# Design review: an antibody Fv against a DUF1871 family protein

This site on a DUF1871 family protein from Bacillaceae poses a problem of mixed chemistry. Glutamates and lysines share the surface with leucines, aromatic rings and exposed backbone, so a binder has to accommodate both signs of charge while covering the nonpolar patches between them.

Target sequence: MKRLALPIVTKHINQWDPEYLLELGAPDDEYEYEIKQIVKAVLESKDEIEVAEAIQDTFRRAFDREYDYEECHTIAAKIWKELYE

Starting Fv: VH: EVQLQESGPSLVKPSQTLSLTCSVTGDSVARASWSWIRKFPGNKLEYMGYIRIRGITHYHPSLKSRISITRDTSKNQYYLQLNSVTTEDTATYYCARSNLEYWGQGTSVTVSS VL: DIVLTQSPATLSVTPGDSVSLSCRASQSIDDDLHWYQQKSHESPRLLIKYADELESGIPSRFSGSGSGTDFTLSINSVETEDFGMYFCQQREEQIGTFGGGTKLEIK

Computed backbone of the complex, before any changes:
């Protein structure tokens, strides 16, 4: 399951690029730590709401600012659908 | 080819601040994440911390009260500042890109009276 | 915090021998375990990432295995250039820690 989740989470987090780091030229693995935390959360979560909260919490801790819940939920829904539906 | 080179003093007195510079060529300091790692006598490695794009920093918890990693993107350099050093800070200090595929040569620092 | 214990501390071998180096984590780190080599007067060099993924340019005599808490670096037919220190590192935490190292030396 982790092997399937990792590329799905990576794709959606990197496309989202909420800190514009990849747009600024960072390597494709710039969000690797955040992605690994979200993969763990995806595998433990019961629904996409929990995934959205995990995305929000992971990025808040990493970048020390608040993230819009609705934006995080949009990403979580894409991840959840591709992985579980 | 990415190359990193440490520079700074080889001898620092206890209670002083250790300041090191990493000069980077072949990559932009502004567009990647950069680490400091040290190796103690006895071959023990410690990952001290790193600085990310936009200046966000993450530090080893045991060093958090006295470490600072900064950068100057116009000089393509980044820096280590370690305050209030003791003899236990004697080590070889390495700069590295945070994926740890590229390392500097290392610089030996002794903390002694 | 996650402690990595490497054993043995020193391994004395003759070129041509095959060896295994152990790294044990204090808690599960899945496959987030990476191996480095450091020869005398050189900087560390990444050998293996994610327990078993050989880094580009590293000889195929090196291999890694394990998951969870128990990990192994294997060197098939040690060459004279392989002597030096070997370290494991976990990246399960944001600031990853290193093991205490294994010195591979000539017998």
């Amino acid at each position: 399951m982790k092997r399937l989740a990792l590329p799905i989470v990576t794709k959606h987090i990197n496309q989202w690029d909420p800190e514009y780091l990849l747009e600024l030229g960072a390597p494709d693995d710039e969000y690797e730590y955040e992605i690994k935390q979200i993969v763990k959360a995806v595998l433990e979560s019961k629904d996409e709401i929990e995934v959205a909260e995990a995305i929000q919490d992971t990025f808040r801790r990493a970048f020390d600012r608040e993230y819009d819940y609705e934006e995080c939920h949009t990403i979580a829904a894409k991840i959840w659908k591709e992985l579980y539906e | 080819e990415v190359q990193l080179q440490e520079s700074g003093p080889s001898l620092v007195k206890p209670s002083q601040t250790l300041s090191l510079t990493c000069s980077v060529t072949g990559d932009s300091v502004a567009r990647a994440s950069w680490s400091w790692i040290r190796k103690f006598p006895g071959n023990k490695l410690e990952y001290m911390g790193y600085i990310r794009i936009r200046g966000i920093t993450h530090y080893h918890p045991s060093l958090k009260s006295r470490i600072s990693i900064t950068r100057d993107t116009s000089k393509n350099q980044y820096y280590l500042q370690l305050n209030s050093v003791t003899t236990e800070d004697t080590a070889t200090y390495y700069c590295a890109r945070s994926n740890l595929e590229y390392w500097g040569q290392g610089t030996s620092v002794t903390v002694s009276s | 915090d996650i402690v990595l214990t490497q054993s043995p501390a020193t391994l004395s071998v003759t070129p041509g021998d095959s060896v295994s180096l152990s790294c044990r984590a204090s808690q599960s780190i899945d496959d987030d375990l990476h191996w480095y080599q450091q020869k005398s007067h050189e900087s560390p060099r990444l050998l293996i990432k994610y327990a078993d993924e050989l880094e580009s340019g590293i000889p195929s005599r090196f291999s890694g295995s394990g998951s969870g808490t128990d990990f192994t670096l294997s060197i098939n037919s040690v060459e004279t250039e392989d002597f030096g220190m070997y370290f494991c590192q976990q990246r399960e935490e944001q600031i990853g820690t290193f093991g205490g190292g294994t010195k591979l030396e000539i017998k």

Every structure and every effect on binding described here was computed, and none was measured. H: and L: mark the binder's heavy and light chains, and residues without a prefix belong to the target. Numbering is sequential along each chain.

In the starting model, H:R52 in CDR-H2 formed salt bridges with E30 and E34, while H:R54 paired with E19 and H:I53 lay against L21 and A26. Acidic residues of the light chain met K2, K36 and K40. Each round applied several substitutions to the template, meaning the best design so far, and was compared with it.

Round 1. With H:R54G, H:I56N, L:E93T and L:Q94E, predicted affinity fell. H:R54 had bound both the carboxylate and the backbone of E19 and rested on L21 and L24, whereas glycine made no lasting contact. H:N56 still touched F63, L:E94 still touched Y33, and L:T93 remained peripheral. Losing the arginine was the likeliest cause, and the starting design remained the template.

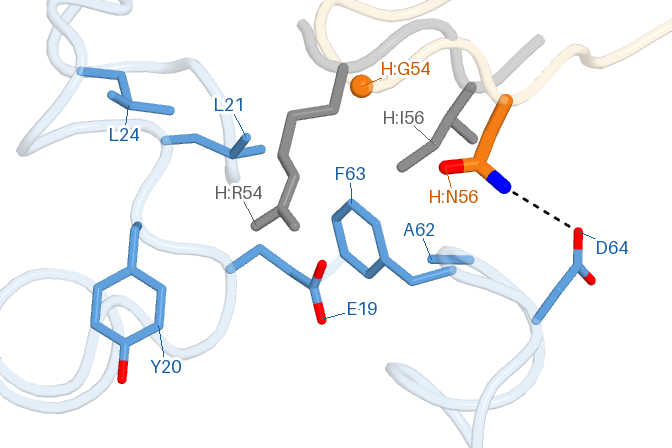
H:R54G and H:I56N near E19, L21 and F63, with old side chains in gray, new ones in orange and target residues in blue. Dashes in these pictures mark polar contacts in a single prediction; the text follows the consensus of the predictions, so the two can differ.

Round 2. H:R31Q, H:R52F, L:Y50L and L:E92M sent computed binding sharply down. The variant could not be placed reliably on the target, so only the old contacts offered clues. Phenylalanine could not reproduce the salt bridges of H:R52 to E30 and E34, and the light-chain substitutions removed the polar partners of E32 and K40.

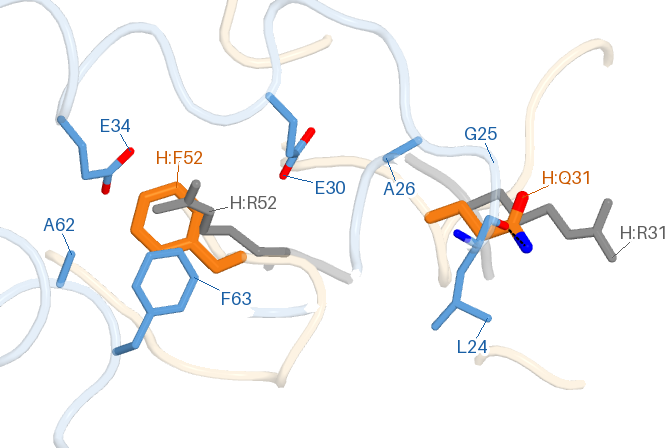
H:R52F and H:R31Q, shown with G25, E30, E34 and F63.

Round 3. Combining H:R31K, H:R52Y, L:D31S and L:R91D greatly decreased predicted affinity, and no dependable complex emerged. Tyrosine can donate a hydrogen bond but lacks the charge that suited H:R52 to E30 and E34. Removing the salt bridge between L:D31 and K2 may have added to the cost.

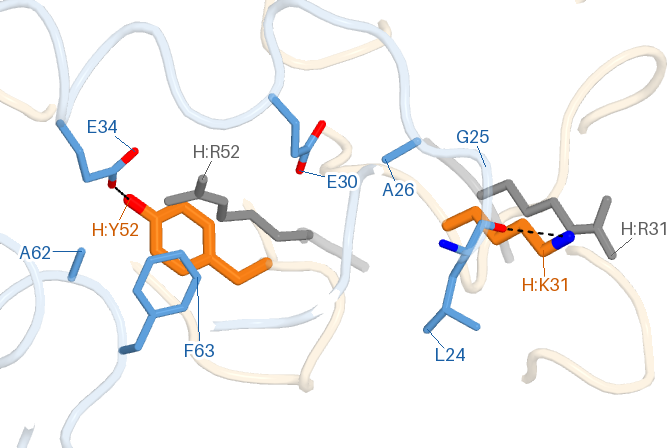
H:R52Y and H:R31K beside target residues G25, E30 and E34.

Round 4. After H:S33N, H:R52I, H:R54N and L:Y50K, predicted affinity fell steeply. The binding geometry was uncertain. The arginines facing E19, E30 and E34 were gone, as was the serine that had hydrogen-bonded to E30, which probably left the acidic part of the site poorly matched.

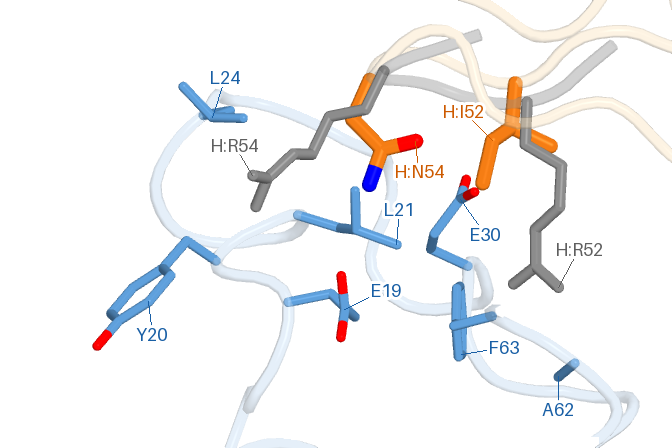
H:R52I and H:R54N among E19, L21, E30 and F63.

Round 5. The substitutions were H:S33N, H:R52H, H:I56V and L:E93Q, and computed binding went far down. No trustworthy arrangement was found. Histidine is shorter than arginine and mostly neutral, so it was unlikely to bridge E30 and E34, and the hydrogen bond from H:S33 to E30 was again put at risk.

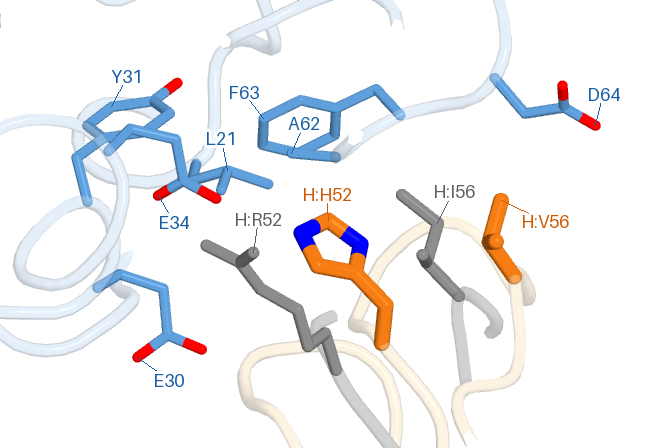
H:R52H and H:I56V with E30, E34, A62 and F63.

Round 6. H:I53W, H:H58V, L:E92I and L:Q94M produced a large decrease in predicted affinity. The complex became ill-defined even with H:R52 present. Tryptophan may have been too bulky for the space H:I53 occupied against L21 and A26, although the residues touching A62, K40 and Y33 changed too.

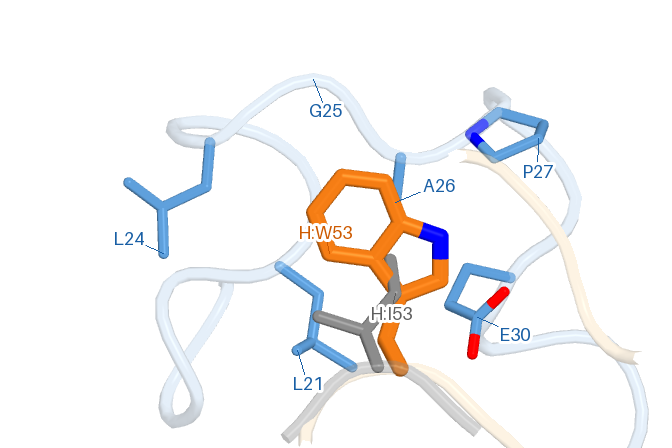
H:I53W next to L21, L24, A26 and E30.

Round 7. With H:I56N, H:E101L, L:E92Y and L:Q94E, predicted affinity rose. H:N56 kept the contact with F63 and added a hydrogen bond to the A62 backbone, which an isoleucine side chain cannot make. H:H58 also bonded to that backbone, and H:I53 reached E30, while H:R54 lost touch with L21. L:Y92 lay against K40 in place of the former salt bridge. L:E94 stayed on Y33 but brought a negative charge close to E34, and H:L101 made no stable contact. The backbone bonding and aromatic packing were plausible gains, though H:I56N and L:Q94E had also been present in the decrease of round 1. All four substitutions entered the template.

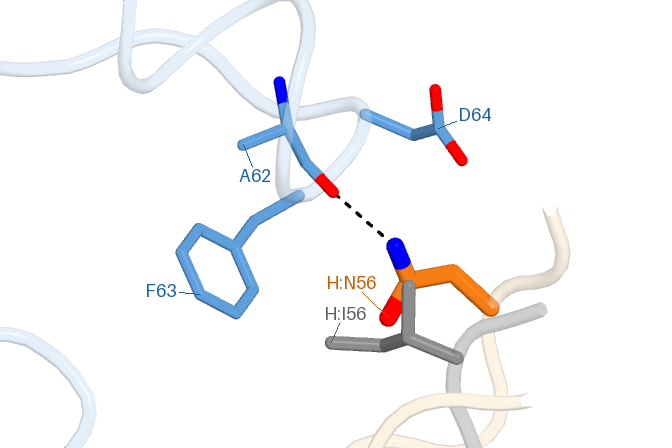
H:I56N alongside A62, F63 and D64.

Round 8. On the new template, H:I53N, H:H58I, L:D32T and L:Y92Q drove computed binding a long way down. The model gave no reliable placement. Asparagine probably suited L21 and A26 less well than isoleucine, and the groups that had hydrogen-bonded to A62 from H:H58 and paired with K36 from L:D32 were removed.

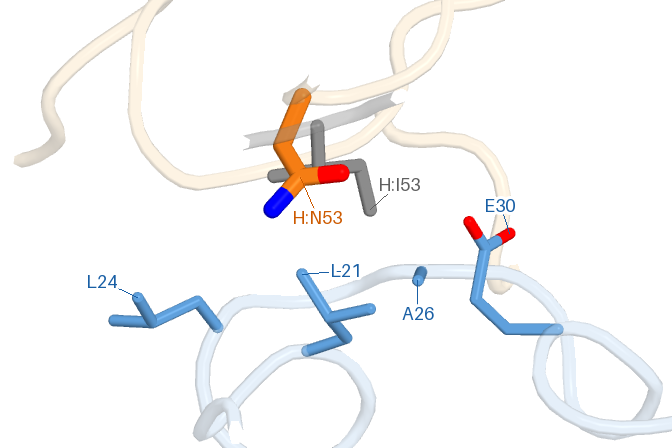
H:I53N, shown with L21, L24, A26 and E30.

Round 9. H:R52V, H:R54Y, L:Y92W and L:E94V were tried together, and predicted affinity decreased sharply. The docking was unresolved. As in round 4, neutral residues replaced the arginines serving E19, E30 and E34, a loss that could have masked any effect of the light-chain substitutions at K40 and Y33.

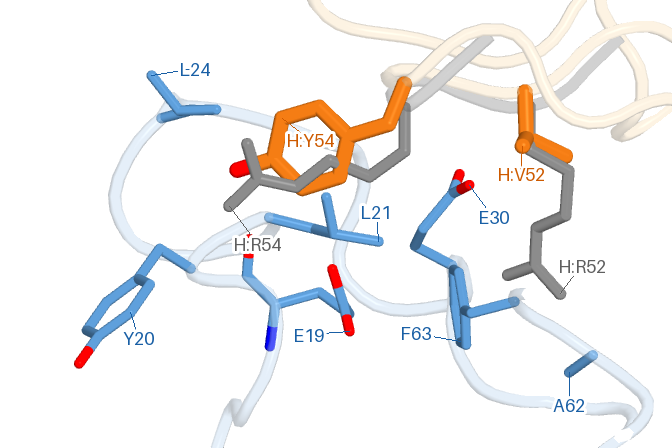
H:R54Y and H:R52V laid onto the template's pose, near E19, L21, E30 and F63.

Round 10. With H:R52K, H:R54G, H:N56S and L:E94P, predicted affinity fell heavily, and the complex was again uncertain. Keeping a positive charge through H:K52 was not enough in this combination. Lysine may not span E30 and E34 as arginine's broad guanidinium group did, but the simultaneous loss of H:R54 clouded that inference.

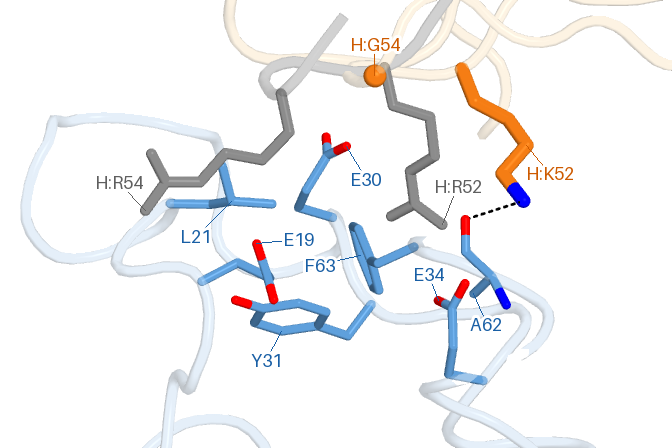
H:R52K and H:R54G beside E19, E30, E34 and F63.

Round 11. H:R31N, H:R52V, H:N56M and L:E94W took computed binding steeply down. No credible binding mode remained. Valine offered no charge to E30 and E34, and methionine lacked the amide with which H:N56 had bonded to the A62 backbone, so both were likely contributors.

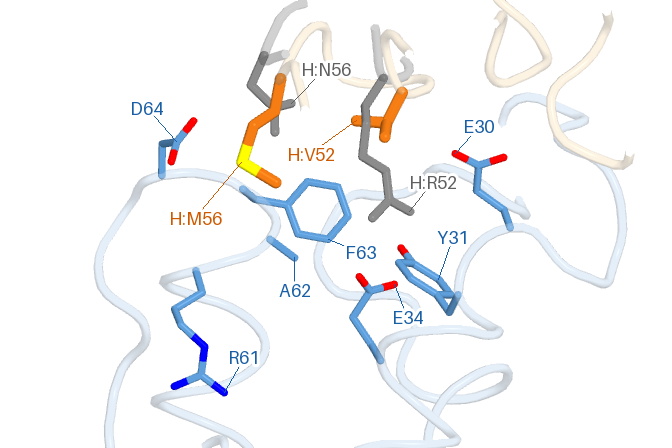
H:R52V and H:N56M superimposed on the template's pose, with E30, E34, A62 and F63.

Round 12. The set H:R52Y, L:R91E, L:Y92S and L:E93N brought a large fall in predicted affinity, with no well-defined interface. Besides repeating the tyrosine of round 3, it removed the ring lying on K40. L:R91 had bonded to K36 through its backbone, so that contact said little about reversing its charge.

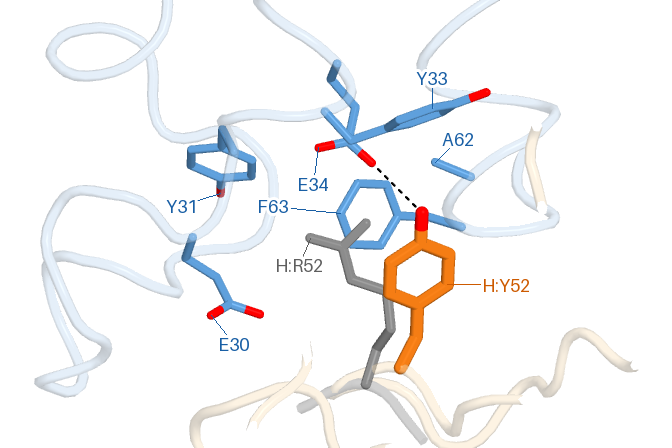
H:R52Y among E30, Y33, E34 and F63.

Round 13. With H:S98A, L:L33V, L:E55L and L:Y92W, predicted affinity increased. Only L:W92 among the new residues touched the target, and its larger ring may have covered the aliphatic stem of K40 better than tyrosine. L:D30 also gained packing against K2. The other substitutions could have acted indirectly, and L:Y92W had not rescued round 9, so the credit could not be assigned to tryptophan alone. All four were carried into the template.

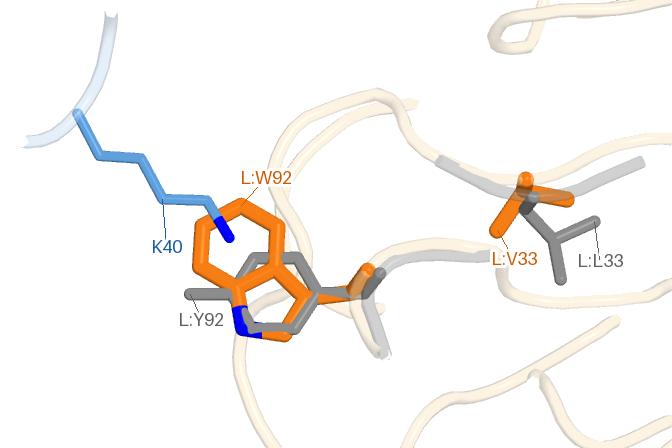
L:Y92W and L:L33V, with target residue K40.

Round 14. Applied to that template, H:S33L, H:R97N, L:Y50L and L:E94W greatly decreased predicted affinity. The Fv had no dependable position on the target. The leucines removed hydroxyls that had hydrogen-bonded to E30 and E32, probably leaving those carboxylates with less suitable neighbours. Tryptophan may also have crowded Y33, while H:R97 had only grazed P27.

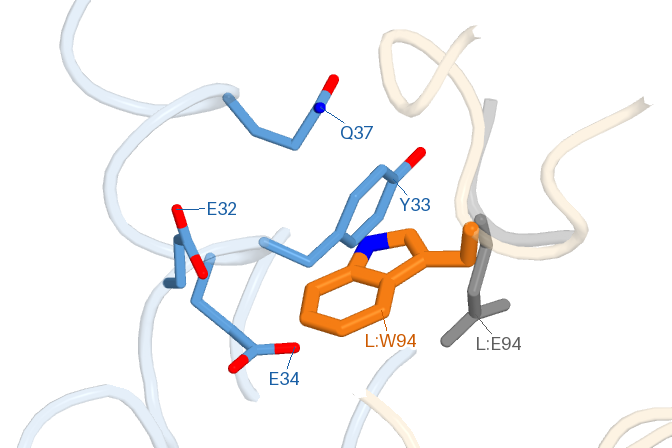
L:E94W laid onto the template's pose, beside E32, Y33, E34 and Q37.

Round 15. After H:I53L, H:R54K, L:D31I and L:Y50F, computed binding went down sharply. Here the interface could still be read. H:K54 kept the salt bridge to E19 but lost the backbone hydrogen bond and the L21 contact, and H:L53 no longer reached A26. L:I31 gave up the K2 salt bridge for packing against R3, while L:F50 touched L6 but could not hydrogen-bond to E32. H:H58 also left A62. New contacts, including a salt bridge from L:D52 to R3, apparently did not compensate.

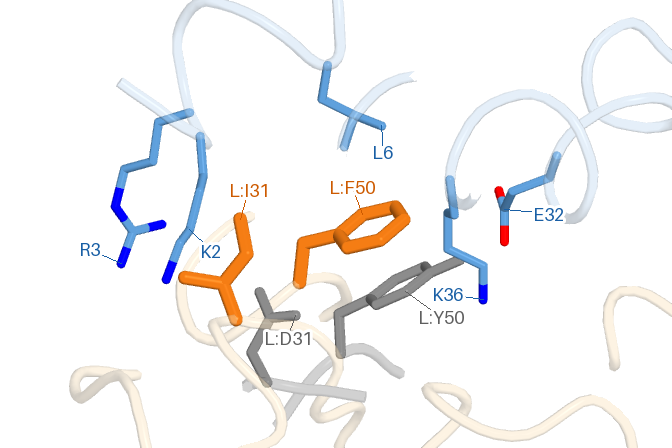
L:Y50F and L:D31I near target residues K2, R3, L6, E32 and K36.

Round 16. H:R31L, H:A32H, H:N56R and L:D30Y led to a steep decrease in predicted affinity. H:L31 and H:H32 preserved the contacts with L24 and P27. H:R56 hydrogen-bonded to the backbones of R61 and A62, but H:H58 lost its hold on A62, perhaps displaced by the longer side chain. L:Y30 touched K2 without the salt bridge, and L:Y50 stopped packing against E32. These losses seemed to outweigh the added bonding.

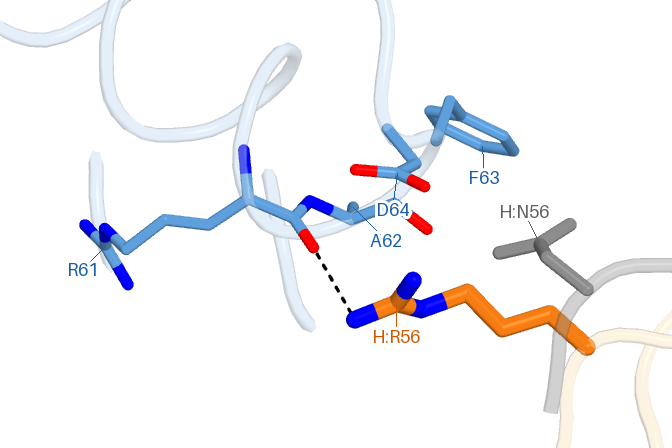
H:N56R alongside R61, A62, F63 and D64.

Round 17. With H:I53V, H:R54G, L:E94P and L:G96P, predicted affinity fell far below the template's. H:V53 kept its packing and added L24, but H:G54 lost E19 entirely. The bond from H:N56 to A62 and the pairing of L:D30 with K2 also disappeared. L:P94 still touched Y33 with no charge beside E34, yet any relief was apparently outweighed by these losses or by proline strain in CDR-L3.

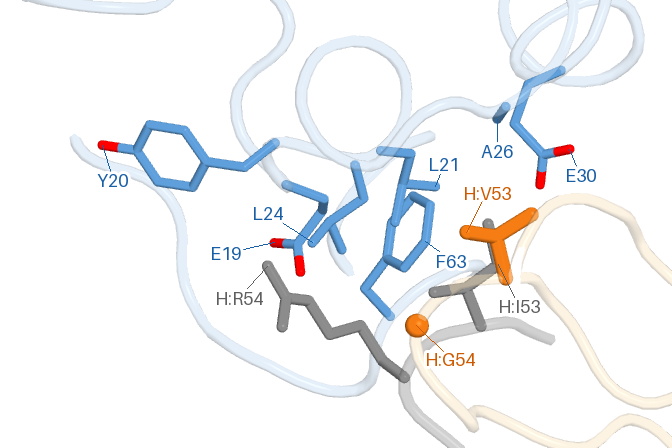
H:I53V and H:R54G among E19, L21, L24, A26 and E30.

Round 18. H:R52I, H:I53M, H:N56K and L:E94D sent computed binding far down, leaving no reliable model of the complex. Isoleucine could not pair with E30 and E34, the likeliest problem given the earlier replacements of H:R52. Altered packing at L21 and A26 or bonding at A62 may also have mattered.

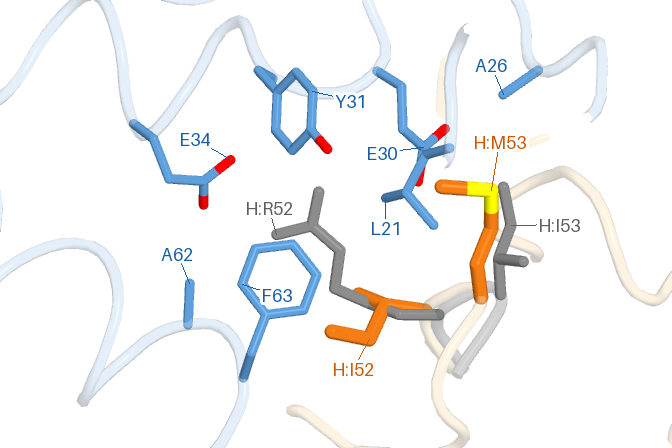
H:R52I and H:I53M superimposed on the template's pose, with L21, A26, E30 and E34.

The best design overall came from round 13. It carried H:I56N, H:S98A, H:E101L, L:L33V, L:E55L, L:E92W and L:Q94E, had a confidently modelled interface, and stood far above the start in predicted affinity.

Final Fv: VH: EVQLQESGPSLVKPSQTLSLTCSVTGDSVARASWSWIRKFPGNKLEYMGYIRIRGNTHYHPSLKSRISITRDTSKNQYYLQLNSVTTEDTATYYCARANLLYWGQGTSVTVSS VL: DIVLTQSPATLSVTPGDSVSLSCRASQSIDDDVHWYQQKSHESPRLLIKYADELLSGIPSRFSGSGSGTDFTLSINSVETEDFGMYFCQQRWEEIGTFGGGTKLEIK

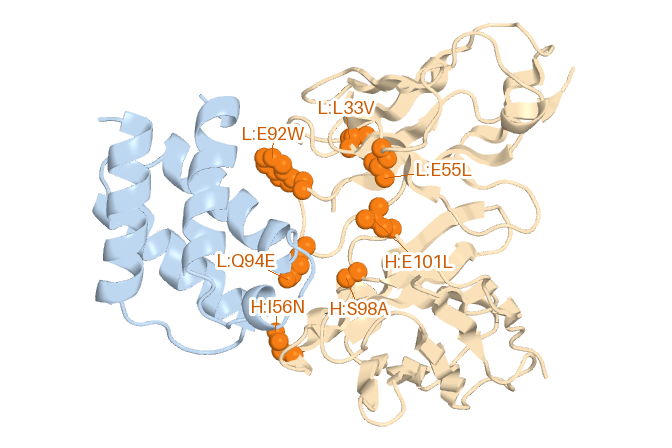
The whole final complex, with the target in pale blue, the binder in pale orange and side chains that differ from the start as orange spheres.

The predictions favored a CDR-H2 that met the target's glutamates with arginine: H:R52 at E30 and E34, supported by the hydroxyl of H:S33 from CDR-H1, and H:R54 at E19. Between the arginines they favored the medium-sized aliphatic H:I53 against L21 and A26, and further along the polar H:N56 and H:H58 at the A62 backbone. On the light chain, the preferred pattern was acidic L:D30, L:D31 and L:D32 facing K2 and K36, the hydroxyl of L:Y50 on E32, and a large aromatic ring, L:W92, along K40. Since no substitution was tested alone, each preference remained an inference.

The clearest thing to avoid was replacing H:R52, since every variant that did so lost its defined binding mode. Predicted affinity also fell in every round that replaced H:R54, even with lysine, or changed H:I53, removed a CDR-L1 aspartate or pulled H:H58 away from A62. The predictions favored keeping this charged and hydrogen-bonded core intact while adding backbone hydrogen bonds and aromatic packing around it.